Designing a nanobody against a Paenibacillus spike base protein

Our target is a Paenibacillus spike base protein of the RCAP_Rcc01079 family, or possibly one domain of it: MSTRMSSRLDPLPVKQASDYVAVTPSDTADLPDGKCVGIYCGVGGDVAVVSPSGNAVTIKAVPAGVPLFLPAKRIKATGTTATNILALY

Here is the starting nanobody, numbered sequentially rather than by an antibody scheme: QVQLVESGGGLVQPGGSLRLSCAASGRFLEGLHINWVRQPPGKGLEWVSGIIWSTGTTVYADSVEGRFTIIRDNDKKMVYLQMTSLKTEDTAVYYCAKDWGRITLEVEYLTSEGQGTQVTVSS

Structure prediction before any mutation:
């Protein structure tokens, strides 16, 4: 077996996520790397987001350790009780 | 593949409550998400709430968060929208709509799944 890791050894259930970027929630700044395709929370809770079209929405009781695939351009500080949030690209 | 039929609309006074129903039928596929969208008189579609069918995770537009609750009954293949503290701004035709792979936060590609159900909040 090659020492190079291949797609046959892909341990992640998350198909197509290419990158994980730590989020500092902000009421005024969009995600620096652009709109995400999902979020992941190390500590669960509510996550307030702004959608790519500008809709302000709240995701309730996001479980810790489970990627959730939805688009957002901003993760807001107000309304977000989850912590250790990653944006998925 | 999945057909959605909404019902339960009516006339209610401000501050009142109403529960909408969305009956799902047909073949369920993984990644199904159910959404409520509404169309106020003379305006475009507005996304209201959504639920991931498999996990029960719920999402709300901030304008309804804390007043509306989306509820899933897997066994009956029903989704409900429990509305409380209704305002005149909530007057609209309500549709349930589906999406795959994510909760739609965008109404652009949604099609009407049924005729909708009218909610009128009038003082």
């Amino acid at each position: 077996m090659s020492t190079r890791m291949s797609s046959r050894l892909d341990p992640l259930p998350v198909k197509q996520a290419s990158d994980y970027v730590a989020v500092t929630p902000s009421d005024t700044a969009d995600l620096p790397d652009g709109k995400c395709v999902g979020i992941y929370c190390g500590v669960g809770g509510d996550v307030a987001v702004v959608s790519p079209s500008g809709n302000a929405v709240t995701i309730k009781a996001v479980p810790a350790g489970v990627p959730l695939f939805l688009p957002a351009k901003r993760i807001k500080a107000t309304g977000t009780t989850a912590t250790n949030i990653l944006a998925l690209y | 593949q999945v057909q959605l039929v909404e019902s339960g609309g009516g006339l209610v006074q401000p501050g009142g409550s109403l529960r909408l129903s969305c009956a799902a039928s047909g073949r369920f596929l993984e990644g199904l998400h159910i959404n409520w969208v509404r169309q106020p008189p003379g305006k475009g579609l507005e996304w209201v709430s959504g639920i991931i069918w498999s996990t029960g995770t719920t999402v709300y537009a901030d304008s309804v968060e804390g007043r509306f609750t989306i509820i899933r009954d897997n066994d009956k293949k029903m989704v409900y929208l429990q509305m409380t503290s209704l305002k005149t701004e909530d007057t609209a035709v309500y549709y349930c709509a589906k999406d795959w792979g994510r909760i739609t936060l965008e109404v652009e590609y949604l099609t009407s799944e049924g005729q909708g159900t009218q909610v009128t909040v009038s003082s």

Every structure and every change in binding comes from computation, not experiment.

We begin with I52Y, in the nanobody's CDR2 loop, where Ile52 only grazes target Leu68. The result is a predicted loss. The tyrosine does settle against Leu68, so the contacts don't explain the setback, though a bulky ring may be awkward to accommodate here. The starting sequence remains our working design.

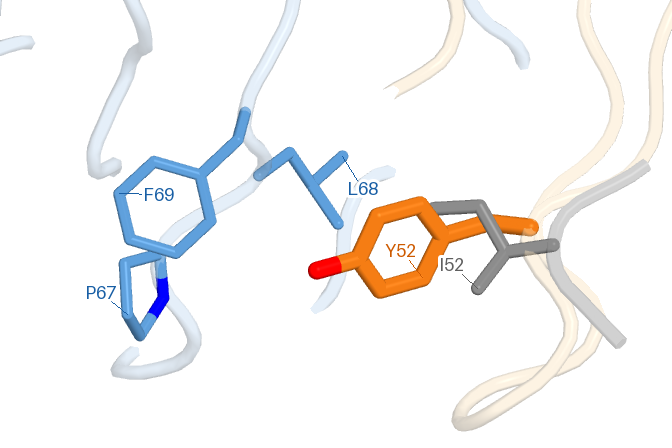
The I52Y swap, with the old side chain in gray, the new one in orange, and target Pro67, Leu68 and Phe69 in blue. Dashes in these pictures mark polar contacts in a single prediction; some don't hold up in repeat predictions, and the text doesn't count them.

Next is E106Q, in CDR3. Glu106 lies against Ser53 in a target loop, hydrogen bonding to both its side chain and its backbone. This swap brings a large predicted loss, and the variant cannot be placed reliably on the target. Glutamine has nearly the same shape as glutamate, which suggests that those bonds depend on the charged carboxylate.

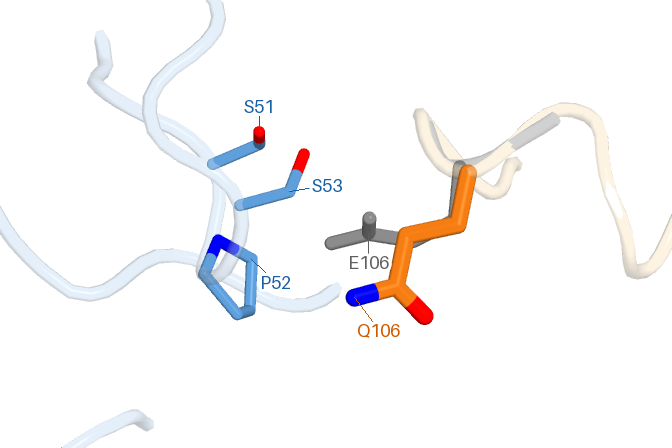
E106Q beside target Ser51, Pro52 and Ser53.

Now take T57V and T58Q together, at the end of CDR2. The binder's Thr57 brushes target Ile59, Lys60, Pro63 and Leu68, while its Thr58 shares a backbone hydrogen bond with Lys60. We get a predicted gain, and both swaps enter the working design. The new valine rests on Leu68, and Gln58 keeps the backbone bond. Trading a hydroxyl for a methyl plausibly suits a leucine neighbor, but we can't separate the two swaps' effects.

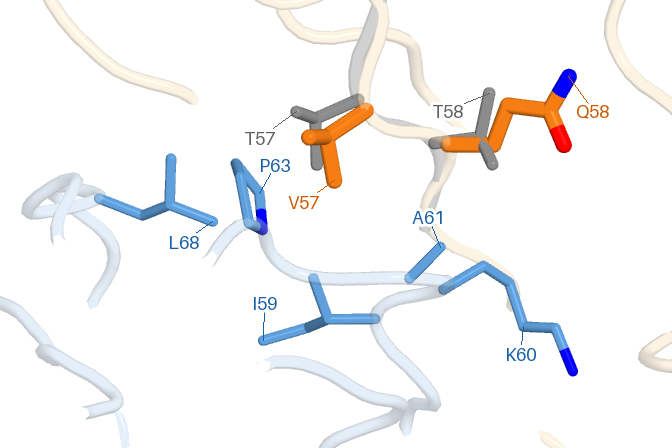
T57V and T58Q with target Ile59, Lys60, Pro63 and Leu68.

With E106F, an aromatic ring replaces the glutamate, which now hydrogen bonds to target Ser51 as well as Ser53. The predicted loss is large, and no dependable complex emerges. A phenylalanine side chain probably has little to offer the two serine hydroxyls.

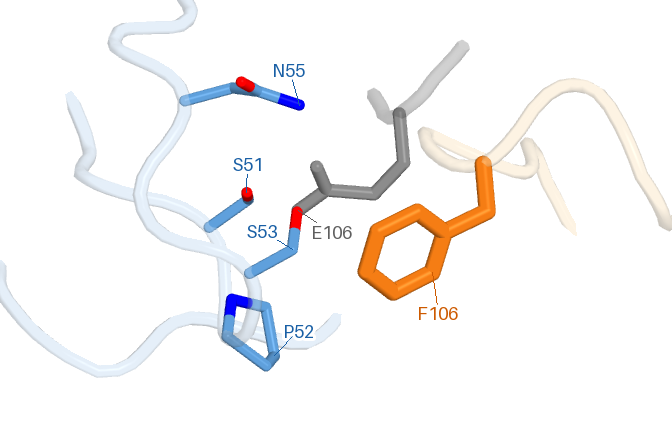
E106F near target Ser51, Pro52, Ser53 and Asn55.

Another variant pairs I52R with V59P. In the working design, Ile52 leans on target Leu68, and Val59, just past CDR2, on target Ile59. The pair produces a large predicted loss, leaving the binding arrangement uncertain. Either swap could be responsible: arginine brings charge to a greasy contact, and proline may distort the stretch of backbone that pairs with a target strand.

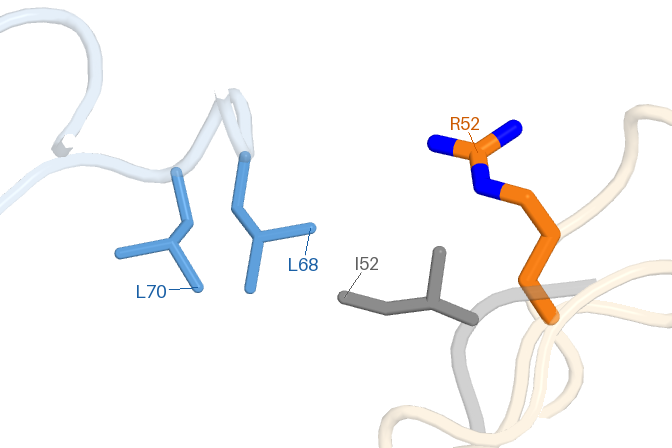
I52R with target Leu68 and Leu70.

What about two methionines, V57M and I103M? The binder's Val57 sits against target Leu68, and Ile103, in CDR3, against target Leu70. The answer is a large predicted loss, with no trustworthy structure to inspect. Methionine is still hydrophobic, so perhaps at least one of these sites needs a compact, branched shape.

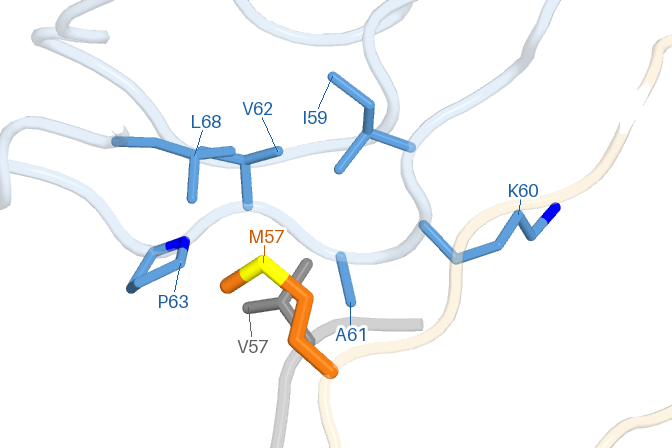
V57M among target Ile59, Lys60, Pro63 and Leu68.

E106H puts histidine where glutamate bonds to target Ser51 and Ser53. This gives a large predicted loss, and the nanobody finds no convincing placement. Histidine can form hydrogen bonds, as glutamine can, so polarity alone seems insufficient. What all three replacements lack is the negative carboxylate.

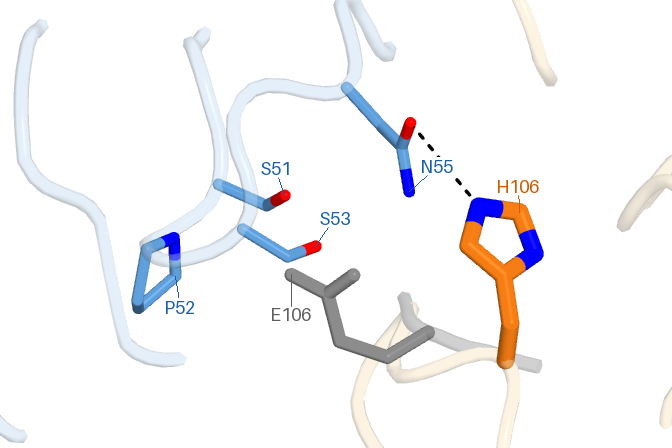
E106H alongside target Ser51, Pro52, Ser53 and Asn55.

One position earlier, L105Y replaces a leucine that contacts target Ser51 and Val57. Here we have a predicted gain, and Tyr105 joins the working design. It keeps both contacts, extends to target Leu70 and Pro71, and hydrogen bonds to the Pro71 backbone. The binder's Ile52 also meets Leu70, although Glu106 gives up its bonds to Ser51 and the Ser53 backbone. A ring that spans this largely nonpolar patch, with a hydroxyl to anchor it, apparently outweighs that cost.

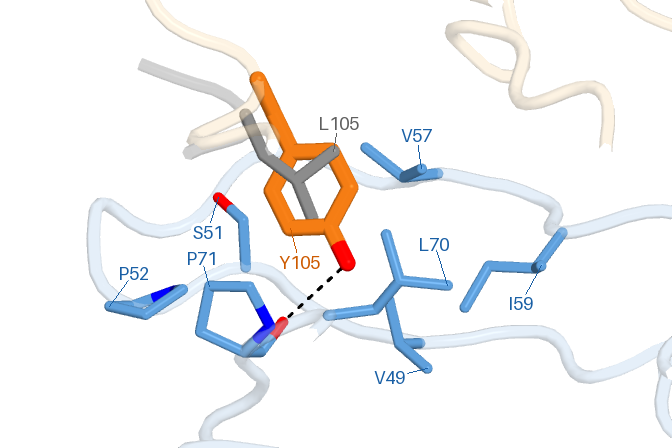
L105Y with target Ser51, Val57, Leu70 and Pro71.

Now we combine Q58M and Y105F. Gln58 pairs through its backbone with target Lys60, and Tyr105 makes the contacts we just met, including the Pro71 bond. A large predicted loss follows. Met58 preserves the backbone pairing, but Phe105 leaves Pro71, and its own backbone bonds to target Asn55. The nanobody shifts, and Ile52 and Ile103 both come off target Leu70. The missing hydroxyl is a suspect, though this variant alone can't settle it.

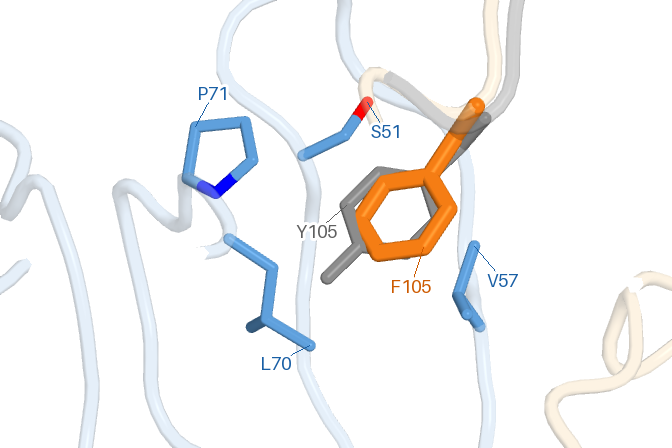
The Y105F swap of this pair, with target Ser51, Val57, Leu70 and Pro71.

Y105F by itself removes only the hydroxyl that bonds to the target's Pro71 backbone. That is a predicted loss. The ring still touches target Ser51, Val57, Leu70 and Pro71, and the backbone bonds to Asn55, but the nanobody again shifts and both isoleucines leave Leu70. So the hydroxyl probably helps position the binder. Since this loss is milder than the pair's, Q58M likely carried a cost of its own.

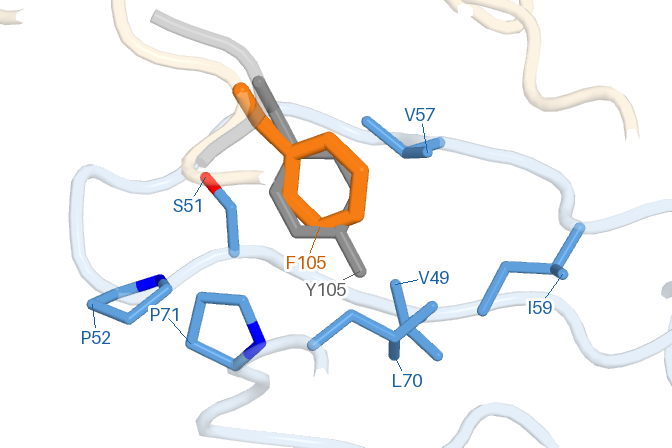
Y105F alone, amid target Val49, Ser51, Val57, Leu70 and Pro71.

I103L moves a branch in the CDR3 side chain that rests on target Leu70. Predicted binding is essentially unchanged, and we keep isoleucine. The leucine only skims target Pro71, which suggests that this particular contact with Leu70 is not critical.

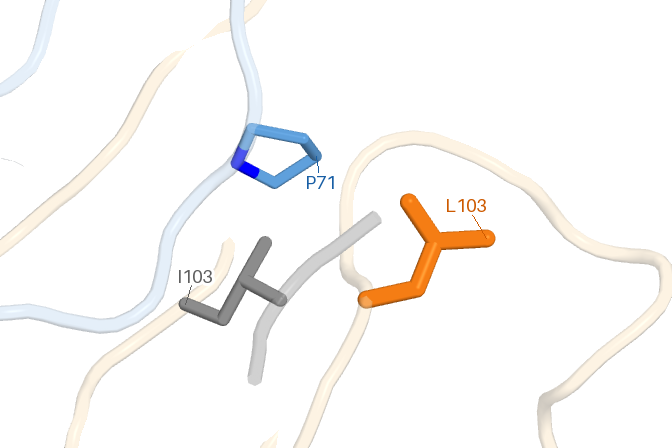
I103L next to target Pro71.

Y105T puts a small polar residue in place of the ring that stretches from target Ser51 and Val57 to Leu70 and Pro71. The variant suffers a large predicted loss. Threonine holds on to Val57 alone. As the nanobody moves, its Val59 also meets that target valine, while Ile52 loses Leu70. Threonine has a hydroxyl, but presumably on too short a side chain to do tyrosine's job.

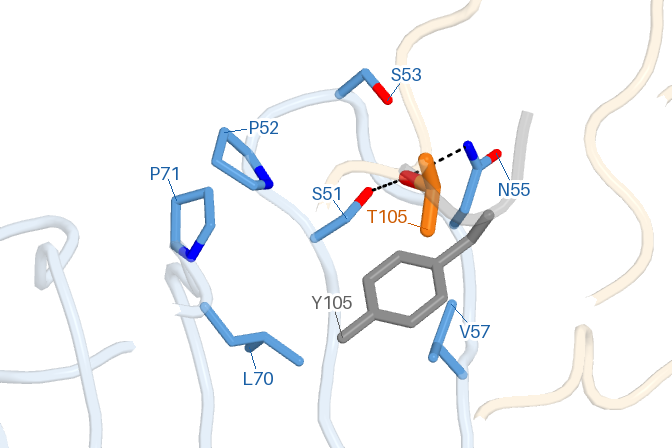
Y105T near target Ser51, Asn55, Val57, Leu70 and Pro71.

Consider I52Y together with R102W. Ile52 currently contacts target Leu70, and Arg102, in CDR3, just reaches target Phe69. This comes out as a predicted loss. Tyr52 lies against target Leu68 and bonds to the Phe69 backbone, and Trp102 presses on Phe69. But the binder repositions, and neither residue 52 nor Ile103 keeps its hold on Leu70. The new contacts may come at the price of a poorer overall fit.

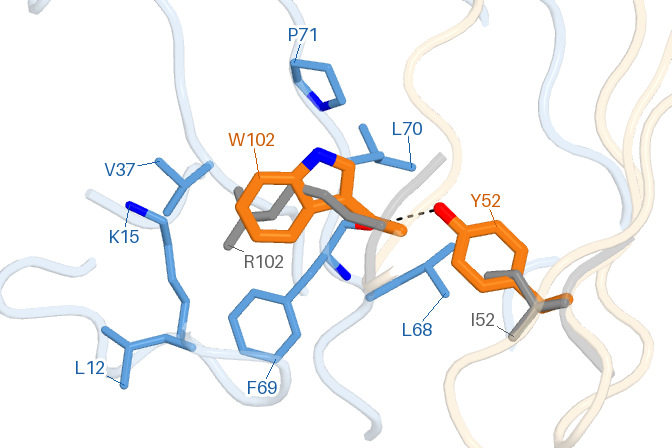
I52Y and R102W with target Leu12, Lys15, Leu68, Phe69 and Leu70.

R102Y tests a different ring in place of that arginine and its faint contact with target Phe69. The prediction is about level, so Arg102 stays. The tyrosine meets target Leu12 and Lys15 in a shifted complex, and the contacts don't tell us why this brings no benefit.

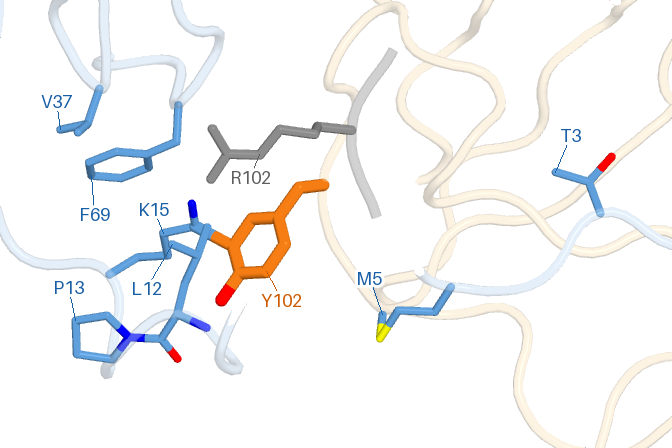
R102Y among target Leu12, Pro13, Lys15 and Phe69.

Y105I offers a branched hydrocarbon where tyrosine covers target Ser51, Val57, Leu70 and Pro71. We see a predicted loss. Isoleucine reaches only Ser51 and Val57, much as the original leucine did. The binder shifts, restoring Glu106's bond to the target's Ser53 backbone but pulling Ile52 off Leu70. Hydrophobic character without tyrosine's reach seems not to be enough.

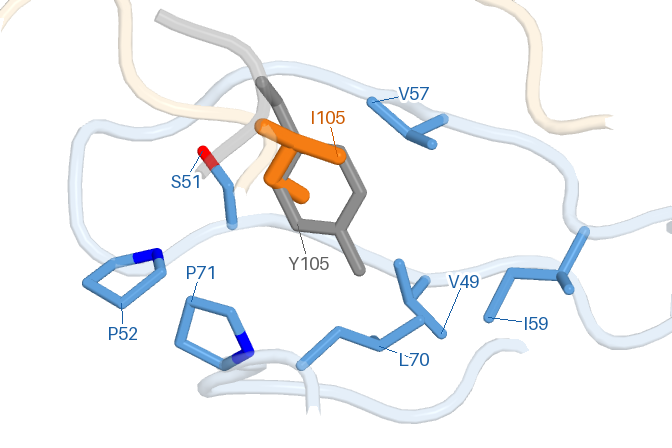
Y105I with target Ser51, Val57, Leu70 and Pro71.

Then comes R102Y with Y105M, changing both the arginine at the edge of target Phe69 and the tyrosine bonded to target Pro71. Together they yield a predicted loss. Tyr102 now touches target Leu12, Phe69, Leu70 and Pro71, and Met105 touches Val49, Ser51, Val57 and Pro71. Yet the Pro71 hydrogen bond is gone, and Ile52 slips off Leu70 as the binder moves. Because R102Y alone was neutral, losing Tyr105 is the likelier cause.

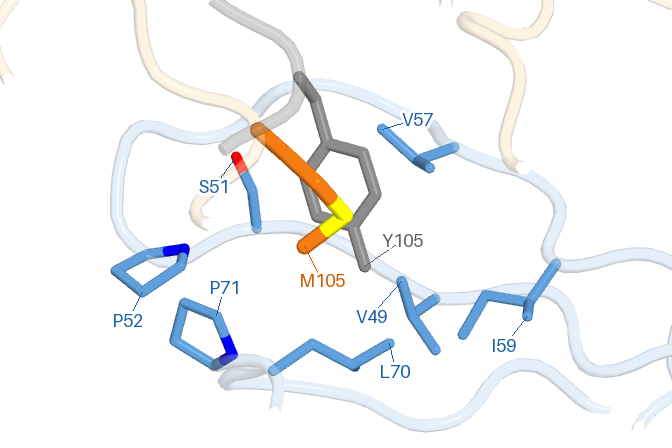
Y105M amid target Val49, Ser51, Val57 and Pro71.

R102E with Y105V reverses the charge near target Phe69 and shortens the side chain that reaches target Leu70 and Pro71. The outcome is a predicted loss. Glu102 lies against target Lys15, while Val105 makes only a backbone bond to target Asn55. The binder's Val59 picks up target Val57, and Ile52 loses Leu70. Valine is probably too small for the patch, though neither swap is tested alone.

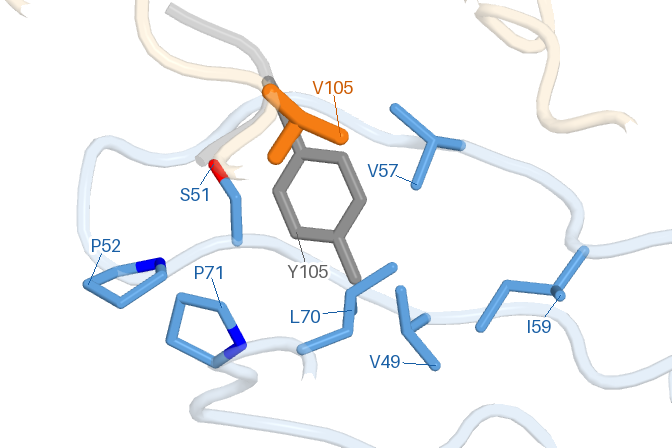
Y105V beside target Ser51, Val57, Leu70 and Pro71.

H33M takes us to CDR1, where His33 has no lasting contact with the target. The predicted gain is large, and Met33 is carried forward. The methionine itself only grazes target Leu70, but the nanobody settles differently. Its Gln58 now leans on target Lys60, Ile103 on Phe69, and Glu106 on Pro52. Meanwhile, its Ile52, Val57 and Glu65 give up packing against target Leu70, Leu68 and Lys60, respectively. Methionine's own contact can't explain so much, so the effect may be indirect, with a flexible, nonpolar side chain letting the neighboring loops sit better.

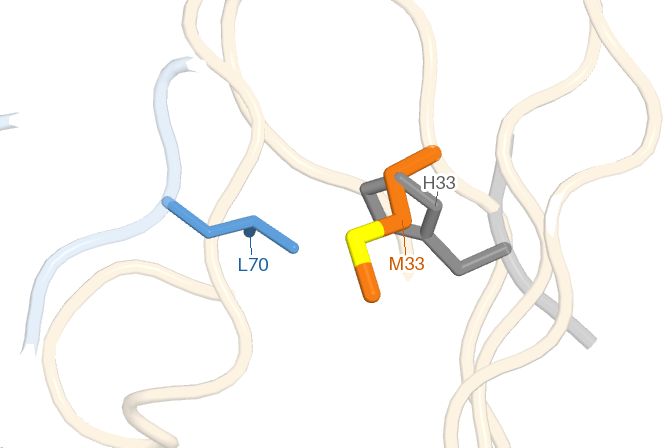
H33M near target Leu70.

The best design overall carries H33M, T57V, T58Q and L105Y, for a large predicted gain over the start: QVQLVESGGGLVQPGGSLRLSCAASGRFLEGLMINWVRQPPGKGLEWVSGIIWSTGVQVYADSVEGRFTIIRDNDKKMVYLQMTSLKTEDTAVYYCAKDWGRITYEVEYLTSEGQGTQVTVSS

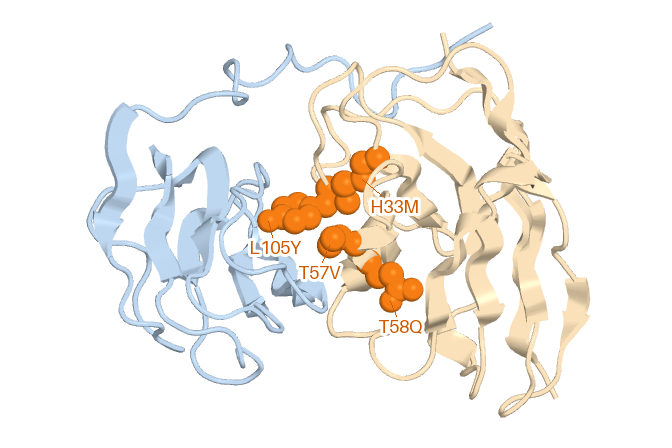
The whole final complex, with the target in pale blue, the binder in pale orange, and side chains that differ from the start as orange spheres.

So what does this target want from a binder? The predictions favor backbone pairing along a target strand, with the binder's Gln58, Tyr60 and Asp62 bonded to target Lys60, Thr58 and Ala56. Beside them, the binder's Trp47 and Val59 cover target Val57 and Ile59. Its acidic Glu30, Asp62 and Glu65 form salt bridges with target Lys15, Lys76 and Lys60. Most of these positions were never varied, so their roles rest on the modelled structure alone.

The clearest preferences are in CDR3. Position 105 favors tyrosine, with a ring to cover target Val57, Leu70 and Pro71 and a hydroxyl to bond to the Pro71 backbone. Position 106 favors glutamate, facing target Ser51 and Ser53. There is more freedom nearby, with tyrosine tolerated at 102 and leucine at 103. Elsewhere in the binder, the predictions favor methionine at 33, and valine and glutamine as a pair at 57 and 58.

They argue against removing the carboxylate at 106, shrinking residue 105 or dropping its hydroxyl, and putting tyrosine at 52. Arginine at 52 with proline at 59, and methionines at 57 and 103, are disfavored as pairs, and methionine at 58 is suspect. Added contacts alone don't guarantee a predicted gain, so judge each swap by how the whole nanobody sits on the target.